Q: The target is the heme NO-binding domain-containing protein from Limnobacter thiooxidans.

Target sequence: MKGVIFTELFNVVEQSQGANFLDDLIDACDLPSCGAYTSVGTYDFAEMQTLVAELSKRTHIPAAALLEHFGQHLFKRFHALYPNLFAGHDCPLRFLMEVEVVIHKEVLKLYPEAELPSFTTLDHTPNSLTLLYESRRGLAPLALGLIRGCLLHFDTLGTVNMEADPAGFNKAVFTIQLNS

Starting minibinder: GFFFFNFDNLSFEDLFFLFEFFLFNVVRNYRDVRESGREEDEEKLEEYKELIEIFFDMTELFISFYLAEN

Predicted starting complex, target first:
């Protein structure tokens, strides 16, 4: 995990809880890094899990809610730094057809051992899309949330139906129908 | 349709989508600049590569907490 994610978390914690709280948090976690992160460094993903779990314990805030607050902070920061990277003109169906091919090809060049889901286009019209979702991690419900979020943020009215394997969410067929 | 942000009330699922959407846009720009083959763009390529790594790590962080709760 990139060190800038850790330094941004520490900035958020120090700003909201103070420097003494942050020092106590770091001491309690007994991290291999000792909390000495640099923005350009790479560190074990498990250190972030430990920090978030201990922060959740100390604040009495669920880990999911802490991630929401941290994610909101990071997104605001990067939206301000890179506004042109958010000025997309793509339609939601084109995004969903291309996301796997575009992201996964480049990510696998950087992270050859990455465990990535697949989206296969089974059928497409100007106002509909049928996707086969496959993953070893059972992420079909999170993929449903991604598709619904995509329609919402593109301000597009439509329906999403999921037909998932009842034994586990490793396979699903999504049927997306736009209103028009 | 156009893309609109309201950052103050973003849910876990909203943030997961927005990280994927940002990652998609960064990867498209990274690919397009790399395929142009212009040497003057090397610093820009390293900046985009850093952003790809950050937002991929954030995507994986969100997945890890989703799997822990489900």
């Amino acid at each position: 995990m990139k060190g800038v994610i850790f330094t941004e978390l520490f900035n958020v914690v120090e700003q909201s809880q103070g420097a003494n709280f942050l020092d106590d948090l770091i001491d309690a976690c007994d991290l291999p890094s000792c909390g000495a992160y640099t923005s350009v460094g790479t560190y074990d993903f498990a250190e972030m899990q430990t920090l978030v779990a201990e922060l959740s314990k100390r604040t009495h805030i669920p880990a999911a809610a802490l991630l929401e607050h941290f994610g909101q902070h990071l997104f605001k920061r990067f939206h301000a730094l890179y506004p042109n990277l958010f000025a997309g003109h793509d339609c939601p169906l084109r995004f969903l057809m291309e996301v796997e091919v575009v992201i996964h090809k480049e990510v696998l060049k950087l992270y050859p051992e990455a465990e990535l889901p697949s989206f296969t286009t089974l059928d497409h019209t100007p106002n509909s899309l049928t996707l086969l979702y496959e993953s070893r991690r059972g992420l079909a419900p999170l993929a449903l949330g991604l598709i619904r979020g995509c329609l919402l943020h593109f301000d597009t009215l439509g329906t999403v139906n999921m037909e998932a394997d009842p034994a586990g969410f490793n396979k699903a067929v999504f049927t997306i129908q736009l209103n028009s | 349709g156009f893309f609109f942000f309201n950052f103050d009330n973003l849910s876990f699922e909203d943030l997961f989508f927005l990280f994927e959407f940002f990652l998609f846009n960064v990867v498209r720009n990274y690919r397009d600049v790399r395929e142009s083959g212009r040497e003057e763009d090397e610093e820009k390529l390293e900046e985009y590569k850093e952003l790809i790594e950050i937002f991929f790590d954030m995507t994986e962080l969100f997945i890890s907490f989703y799997l822990a709760e489900n």

A: All structures and binding effects described here come from prediction, not laboratory measurement.

Q: The first candidate is F3Y/F5S/E53W. In the binder, loop residue Phe3 touches target His153, Phe5 touches Phe75, His79 and Phe86, and Glu53 in helix 2 lies against Lys2 and hydrogen-bonds to Tyr111. Is it correct that this outperforms the starting design, our parent sequence?

A: Incorrect; predicted performance is on par, so the parent stays. Tyr3 grazes target Asp155, Ser5 has no lasting partner, and Trp53 keeps the glutamate's contacts. These loop rings may contribute little.

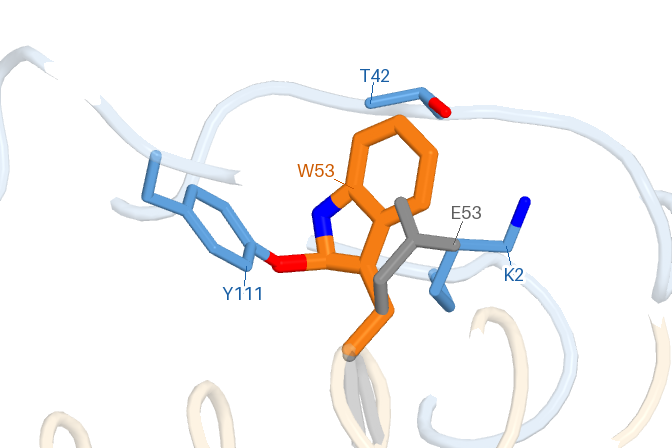
E53W near target Lys2 and Tyr111, with the old side chain gray, the new one orange and target residues blue. Each close-up shows one of several predicted models, with close polar atoms joined by dashes; the text follows the consensus of the predictions, so the two can differ.

Q: Binder loop residue Leu10 makes a backbone hydrogen bond to target Gln72. Does L10M bring stronger binding?

A: No; predicted binding matches the parent. Met10 adds packing against Gln72 and keeps the bond, which presumably needs no particular side chain.

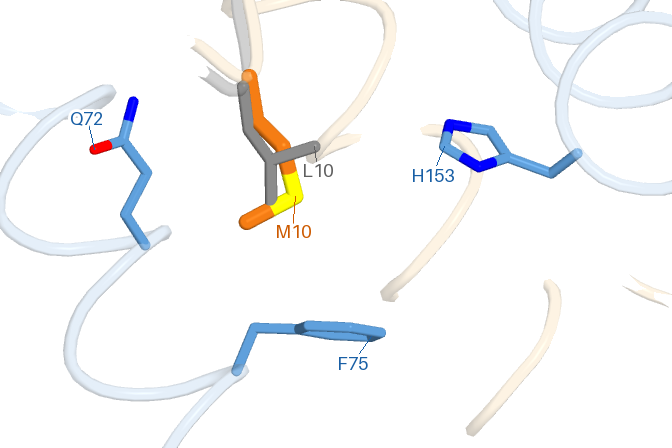
L10M beside target Gln72, Phe75 and His153.

Q: In helix 1, binder Phe24 sits among target Phe95, Glu98, Val99, Val102 and Ile103. In helix 2, Phe65 meets target Val52, Ala63 and Leu67, and the binder's own Leu67 meets Arg137 and Leu139. Statement: F24Y/F65M/L67Y would impair recognition. True?

A: Not true; predicted recognition stays steady. Tyr24 adds a hydrogen bond to target Glu98, and Tyr67 one to Arg137's backbone, while Met65 shifts to target Ala64 and Leu67. Gains and losses may cancel.

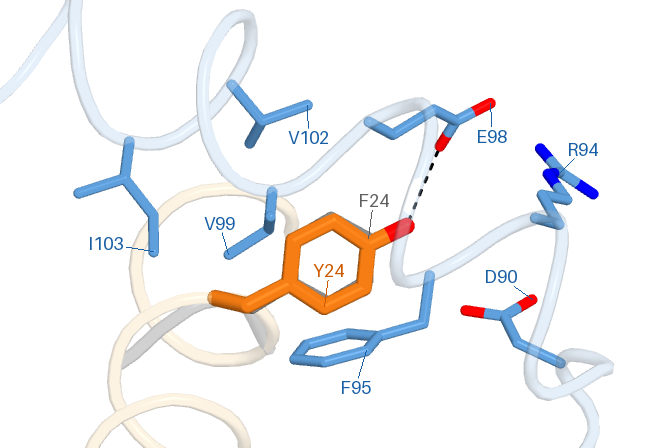
F24Y among target Phe95, Glu98, Val102 and Ile103.

Q: Binder Phe3 touches target His153, Leu15 in helix 1 covers Glu68, Gly71 and Gln72, and Ile54 in helix 2 meets Lys2, Val4, Ile5 and Phe78. Is it correct that F3H/L15S/I54W outperforms the parent?

A: Incorrect; it is predicted to underperform badly. His3 loses contact and Ser15 only brushes target Glu68. Trp54 trades Lys2 for Leu74, and binder Glu50 loses its salt bridge to Lys2. Lost packing at 15 or crowding at 54 could be responsible, but neither is isolated.

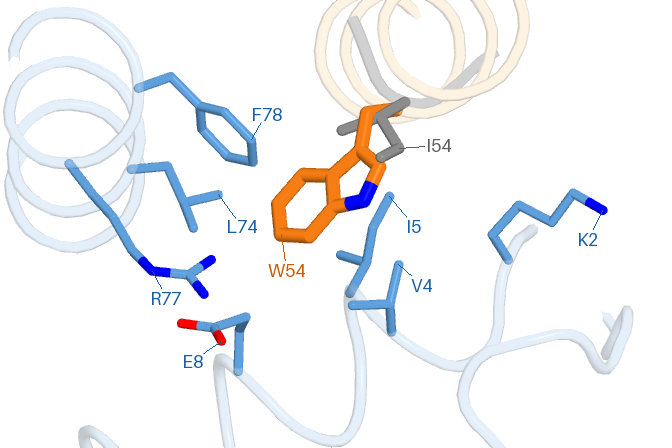
I54W near target Val4, Ile5, Leu74 and Phe78.

Q: Binder Phe19 in helix 1 rests on target Gly71 and Phe75, Glu53 on Lys2 and Tyr111, and Phe62 in helix 2 on Leu67. Does F19K/E53K/F62D bring stronger binding?

A: No, predicted binding weakens sharply, and the binder cannot be placed reliably. Burying charges where phenylalanines sat is probably costly, and Lys53 might repel target Lys2, though these effects cannot be separated.

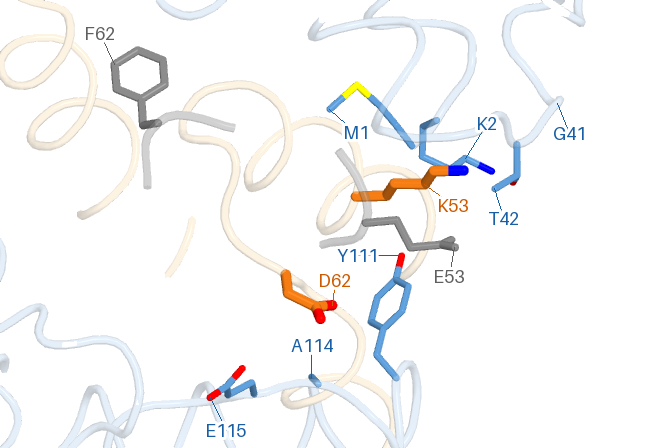
E53K and F62D overlaid on the parent's pose, near target Met1, Lys2 and Tyr111.

Q: Binder Phe12 in helix 1 touches target Leu142 and Glu68, with a backbone hydrogen bond to the latter. In helix 2, Phe56 meets Val107, Tyr111 and Leu116, and Ser64 meets Phe45. Statement: F12K/F56L/S64N would impair recognition. True?

A: True, predicted recognition is impaired. Lys12 loses the bond and target Leu142, Leu56 no longer reaches Leu116, and Asn64 stays on Phe45. Removing the rings plausibly thins the nonpolar packing, though no single edit can be blamed.

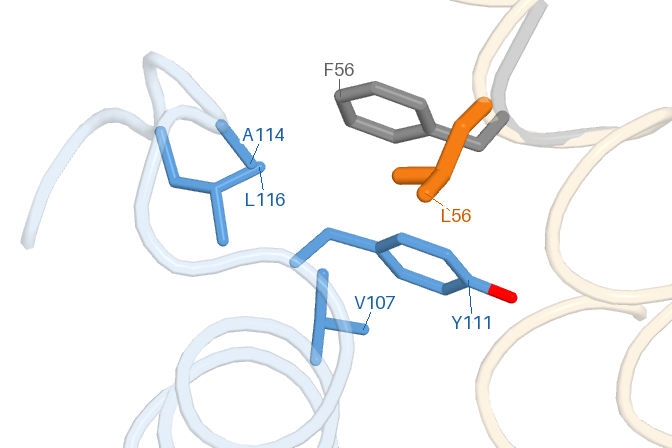
F56L near target Val107, Tyr111 and Leu116.

Q: Binder Glu47 in helix 2 lies against target Tyr82 and hydrogen-bonds to it. Is it correct that E47Q outperforms the parent?

A: Incorrect; the two are predicted to be on par. Gln47 holds no steady contact, suggesting the bond is dispensable.

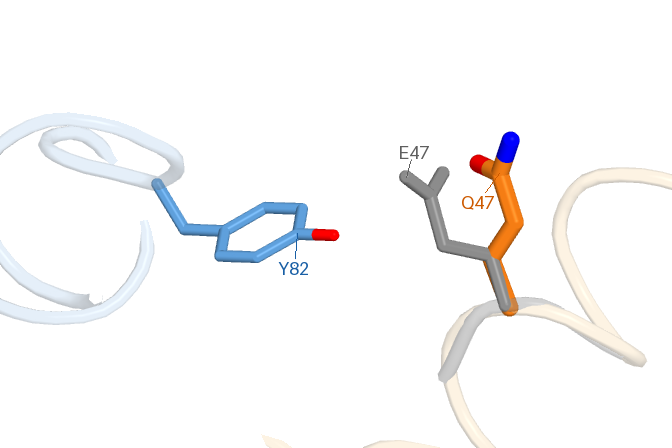
E47Q beside target Tyr82.

Q: In helix 1, binder Phe17 nestles among target Phe95, Leu146, Gly149, Cys150 and His153, and Arg28 forms a salt bridge with Asp90. Glu47 still meets Tyr82. Does F17Y/R28H/E47S bring stronger binding?

A: No, predicted binding weakens. Tyr17 loses target Phe95, His28 swaps the salt bridge for a hydrogen bond to Glu98, and Ser47 disengages. Since E47Q also disengages without harm, likelier causes are the hydroxyl in a largely nonpolar pocket or the lost charge pair.

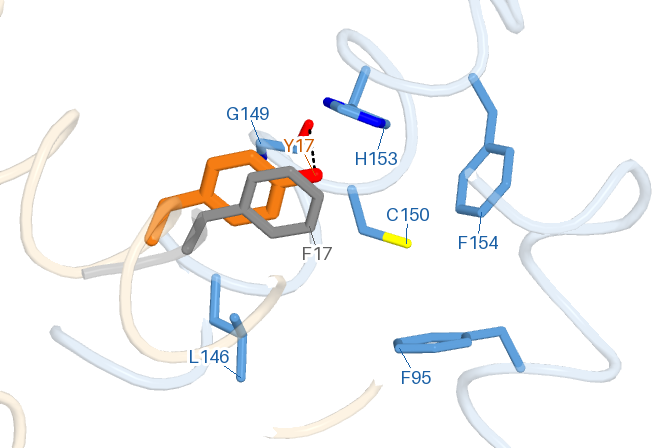
F17Y among target Phe95, Leu146, Cys150 and His153.

Q: Binder loop residue Phe4 makes a backbone hydrogen bond to target His153. Statement: F4N would impair recognition. True?

A: Not true; predicted recognition holds steady. Asn4 has no lasting contact, so this position seems peripheral.

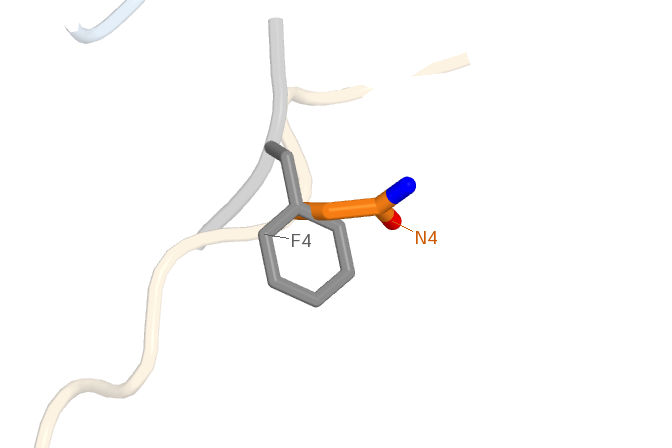
F4N, with no target residue close enough to draw.

Q: Binder Phe5 touches target Phe75, His79 and Phe86. In helix 2, Glu60 forms a salt bridge with Arg137, and Ile63 meets Arg137 and Leu139. Is it correct that F5L/E60L/I63V outperforms the parent?

A: Incorrect; predicted performance is level. Leu5 disengages, Leu60 moves onto target Phe45, and Val63 keeps only Leu139. The new nonpolar contact may offset the lost salt bridge.

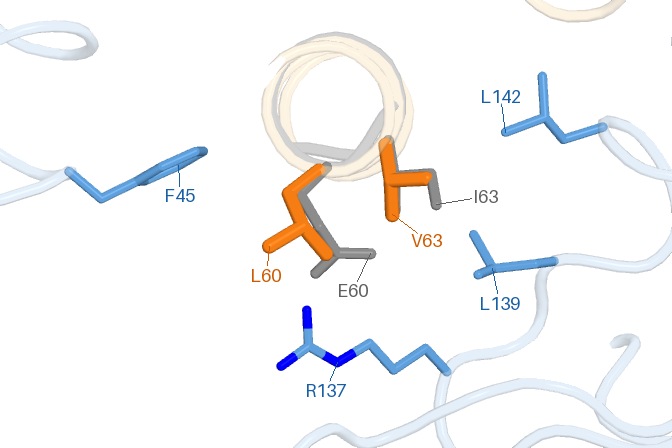
I63V and E60L near target Phe45, Arg137 and Leu139.

Q: Binder Phe4 bonds to target His153, loop residue Asp8 forms a salt bridge with Lys76, and Glu47 bonds to Tyr82. Does F4Y/D8T/E47V bring stronger binding?

A: No; computed binding matches the parent. Tyr4 skims target His153, Thr8 skims Gln72 and Lys76, and Val47 rests on Tyr82. The lost polar links apparently matter little, perhaps because water competes for them.

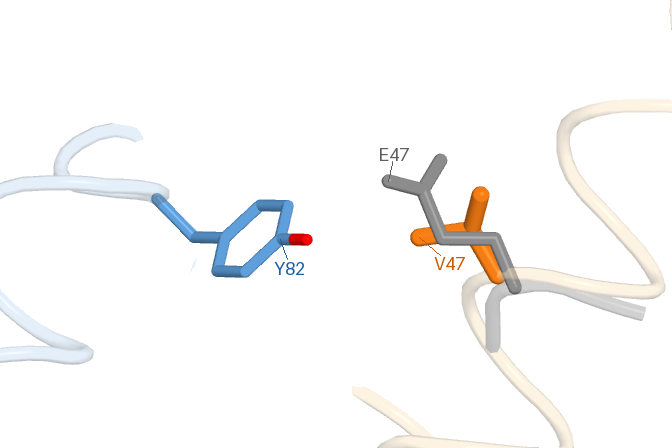
E47V beside target Tyr82.

Q: Binder Asp57 in helix 2 touches target Met1 and Ile5 and hydrogen-bonds to Lys2's backbone. Statement: D57W would impair recognition. True?

A: Not true; predicted recognition is unchanged. Trp57 gives up the bond and Ile5 but lies against target Met1, Phase-neighboring ring Phe45 and Tyr111, possibly an even trade.

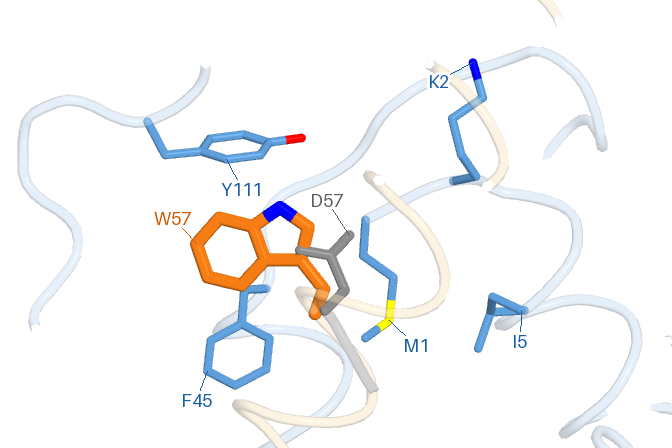
D57W among target Met1, Phe45 and Tyr111.

Q: Binder Met58 in helix 2 contacts target Ile5, Phe70 and Leu74. Is it correct that M58I outperforms the parent?

A: Correct; it is predicted to outperform the parent and now replaces it. Ile58 exchanges target Phe70 for Phe78, and binder Phe19 gains Leu74, while Glu47 leaves Tyr82. The stiffer, branched side chain may fit this hydrophobic patch more snugly.

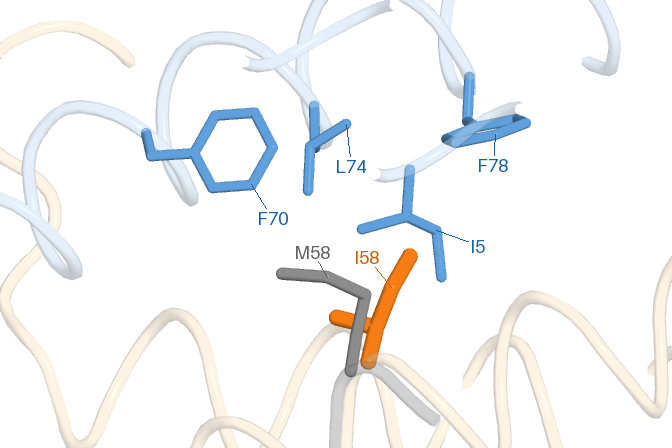
M58I among target Ile5, Phe70, Leu74 and Phe78.

Q: Binder Phe24 still sits among target Phe95, Glu98, Val99, Val102 and Ile103. Does F24Y alone bring stronger binding than the new parent?

A: No; predicted binding matches it, so Phe24 stays. Tyr24 keeps the packing and hydrogen-bonds to target His89 and Glu98. Those bonds may merely repay the cost of stripping water from the hydroxyl.

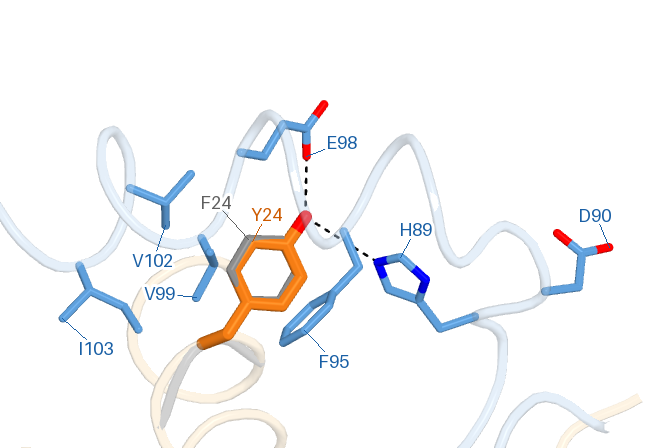
F24Y near target His89, Phe95 and Glu98.

Q: Binder loop residue Phe7 touches target Phe75 and Lys76, Phe21 in helix 1 touches Phe95 and Phe154, and Phe56 touches Val107, Tyr111 and Leu116. Statement: F7Y/F21Y/F56Y would impair recognition. True?

A: Not true; predicted recognition improves, and this becomes the parent. Tyr7 hydrogen-bonds to target His79, while Tyr21 bonds to Asp90 and adds packing on Phe86. Tyr56 loses Leu116, as Leu56 does, so that loss alone may not explain the earlier drop. Keeping the rings while reaching polar partners probably helps, but no edit can take sole credit.

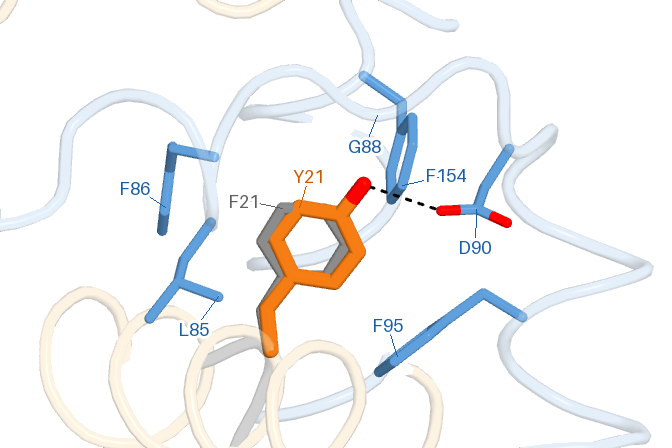
F21Y among target Phe86, Asp90, Phe95 and Phe154.

Q: Which design is best overall?

A: The one carrying M58I and F7Y/F21Y/F56Y, with a confidently modelled interface and predicted binding far better than the start.

Final sequence: GFFFFNYDNLSFEDLFFLFEYFLFNVVRNYRDVRESGREEDEEKLEEYKELIEIFYDITELFISFYLAEN

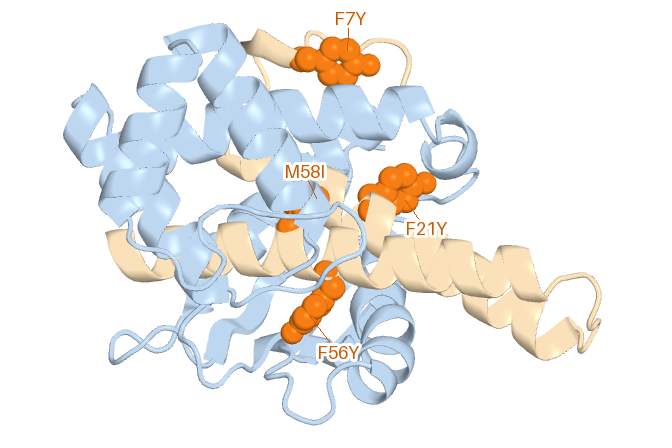
The final complex, with the target pale blue, the binder pale orange and side chains changed from the start as orange spheres.

Q: What does this target want from a binder?

A: The predictions favor broad hydrophobic packing from both helices. In helix 1, binder Phe12, Leu15, Phe17 and Phe19 cover target Leu142, Gly71, Leu146 and Phe75, while either phenylalanine or tyrosine at 24 suits Phe95 and Val102. In helix 2, Ile54 and Ile58 fit against target Ile5, Leu74 and Phe78, with rings at 56 and 62 on Tyr111 and Leu67. Isoleucine at 58 is the only gain traced to a single edit.

Polar groups seem best placed beside this packing: binder Tyr7 at target His79, and Tyr21 and Arg28 at Asp90. Extra hydrogen bonds do not guarantee a predicted gain, and binder positions 3, 4, 5, 8, 10 and 47 appear tolerant.

Judging from combined edits only, the predictions argue against charges at binder positions 12, 19 and 62, smaller side chains at 15 and 56, tryptophan at 54, and tyrosine at 17 together with the loss of Arg28.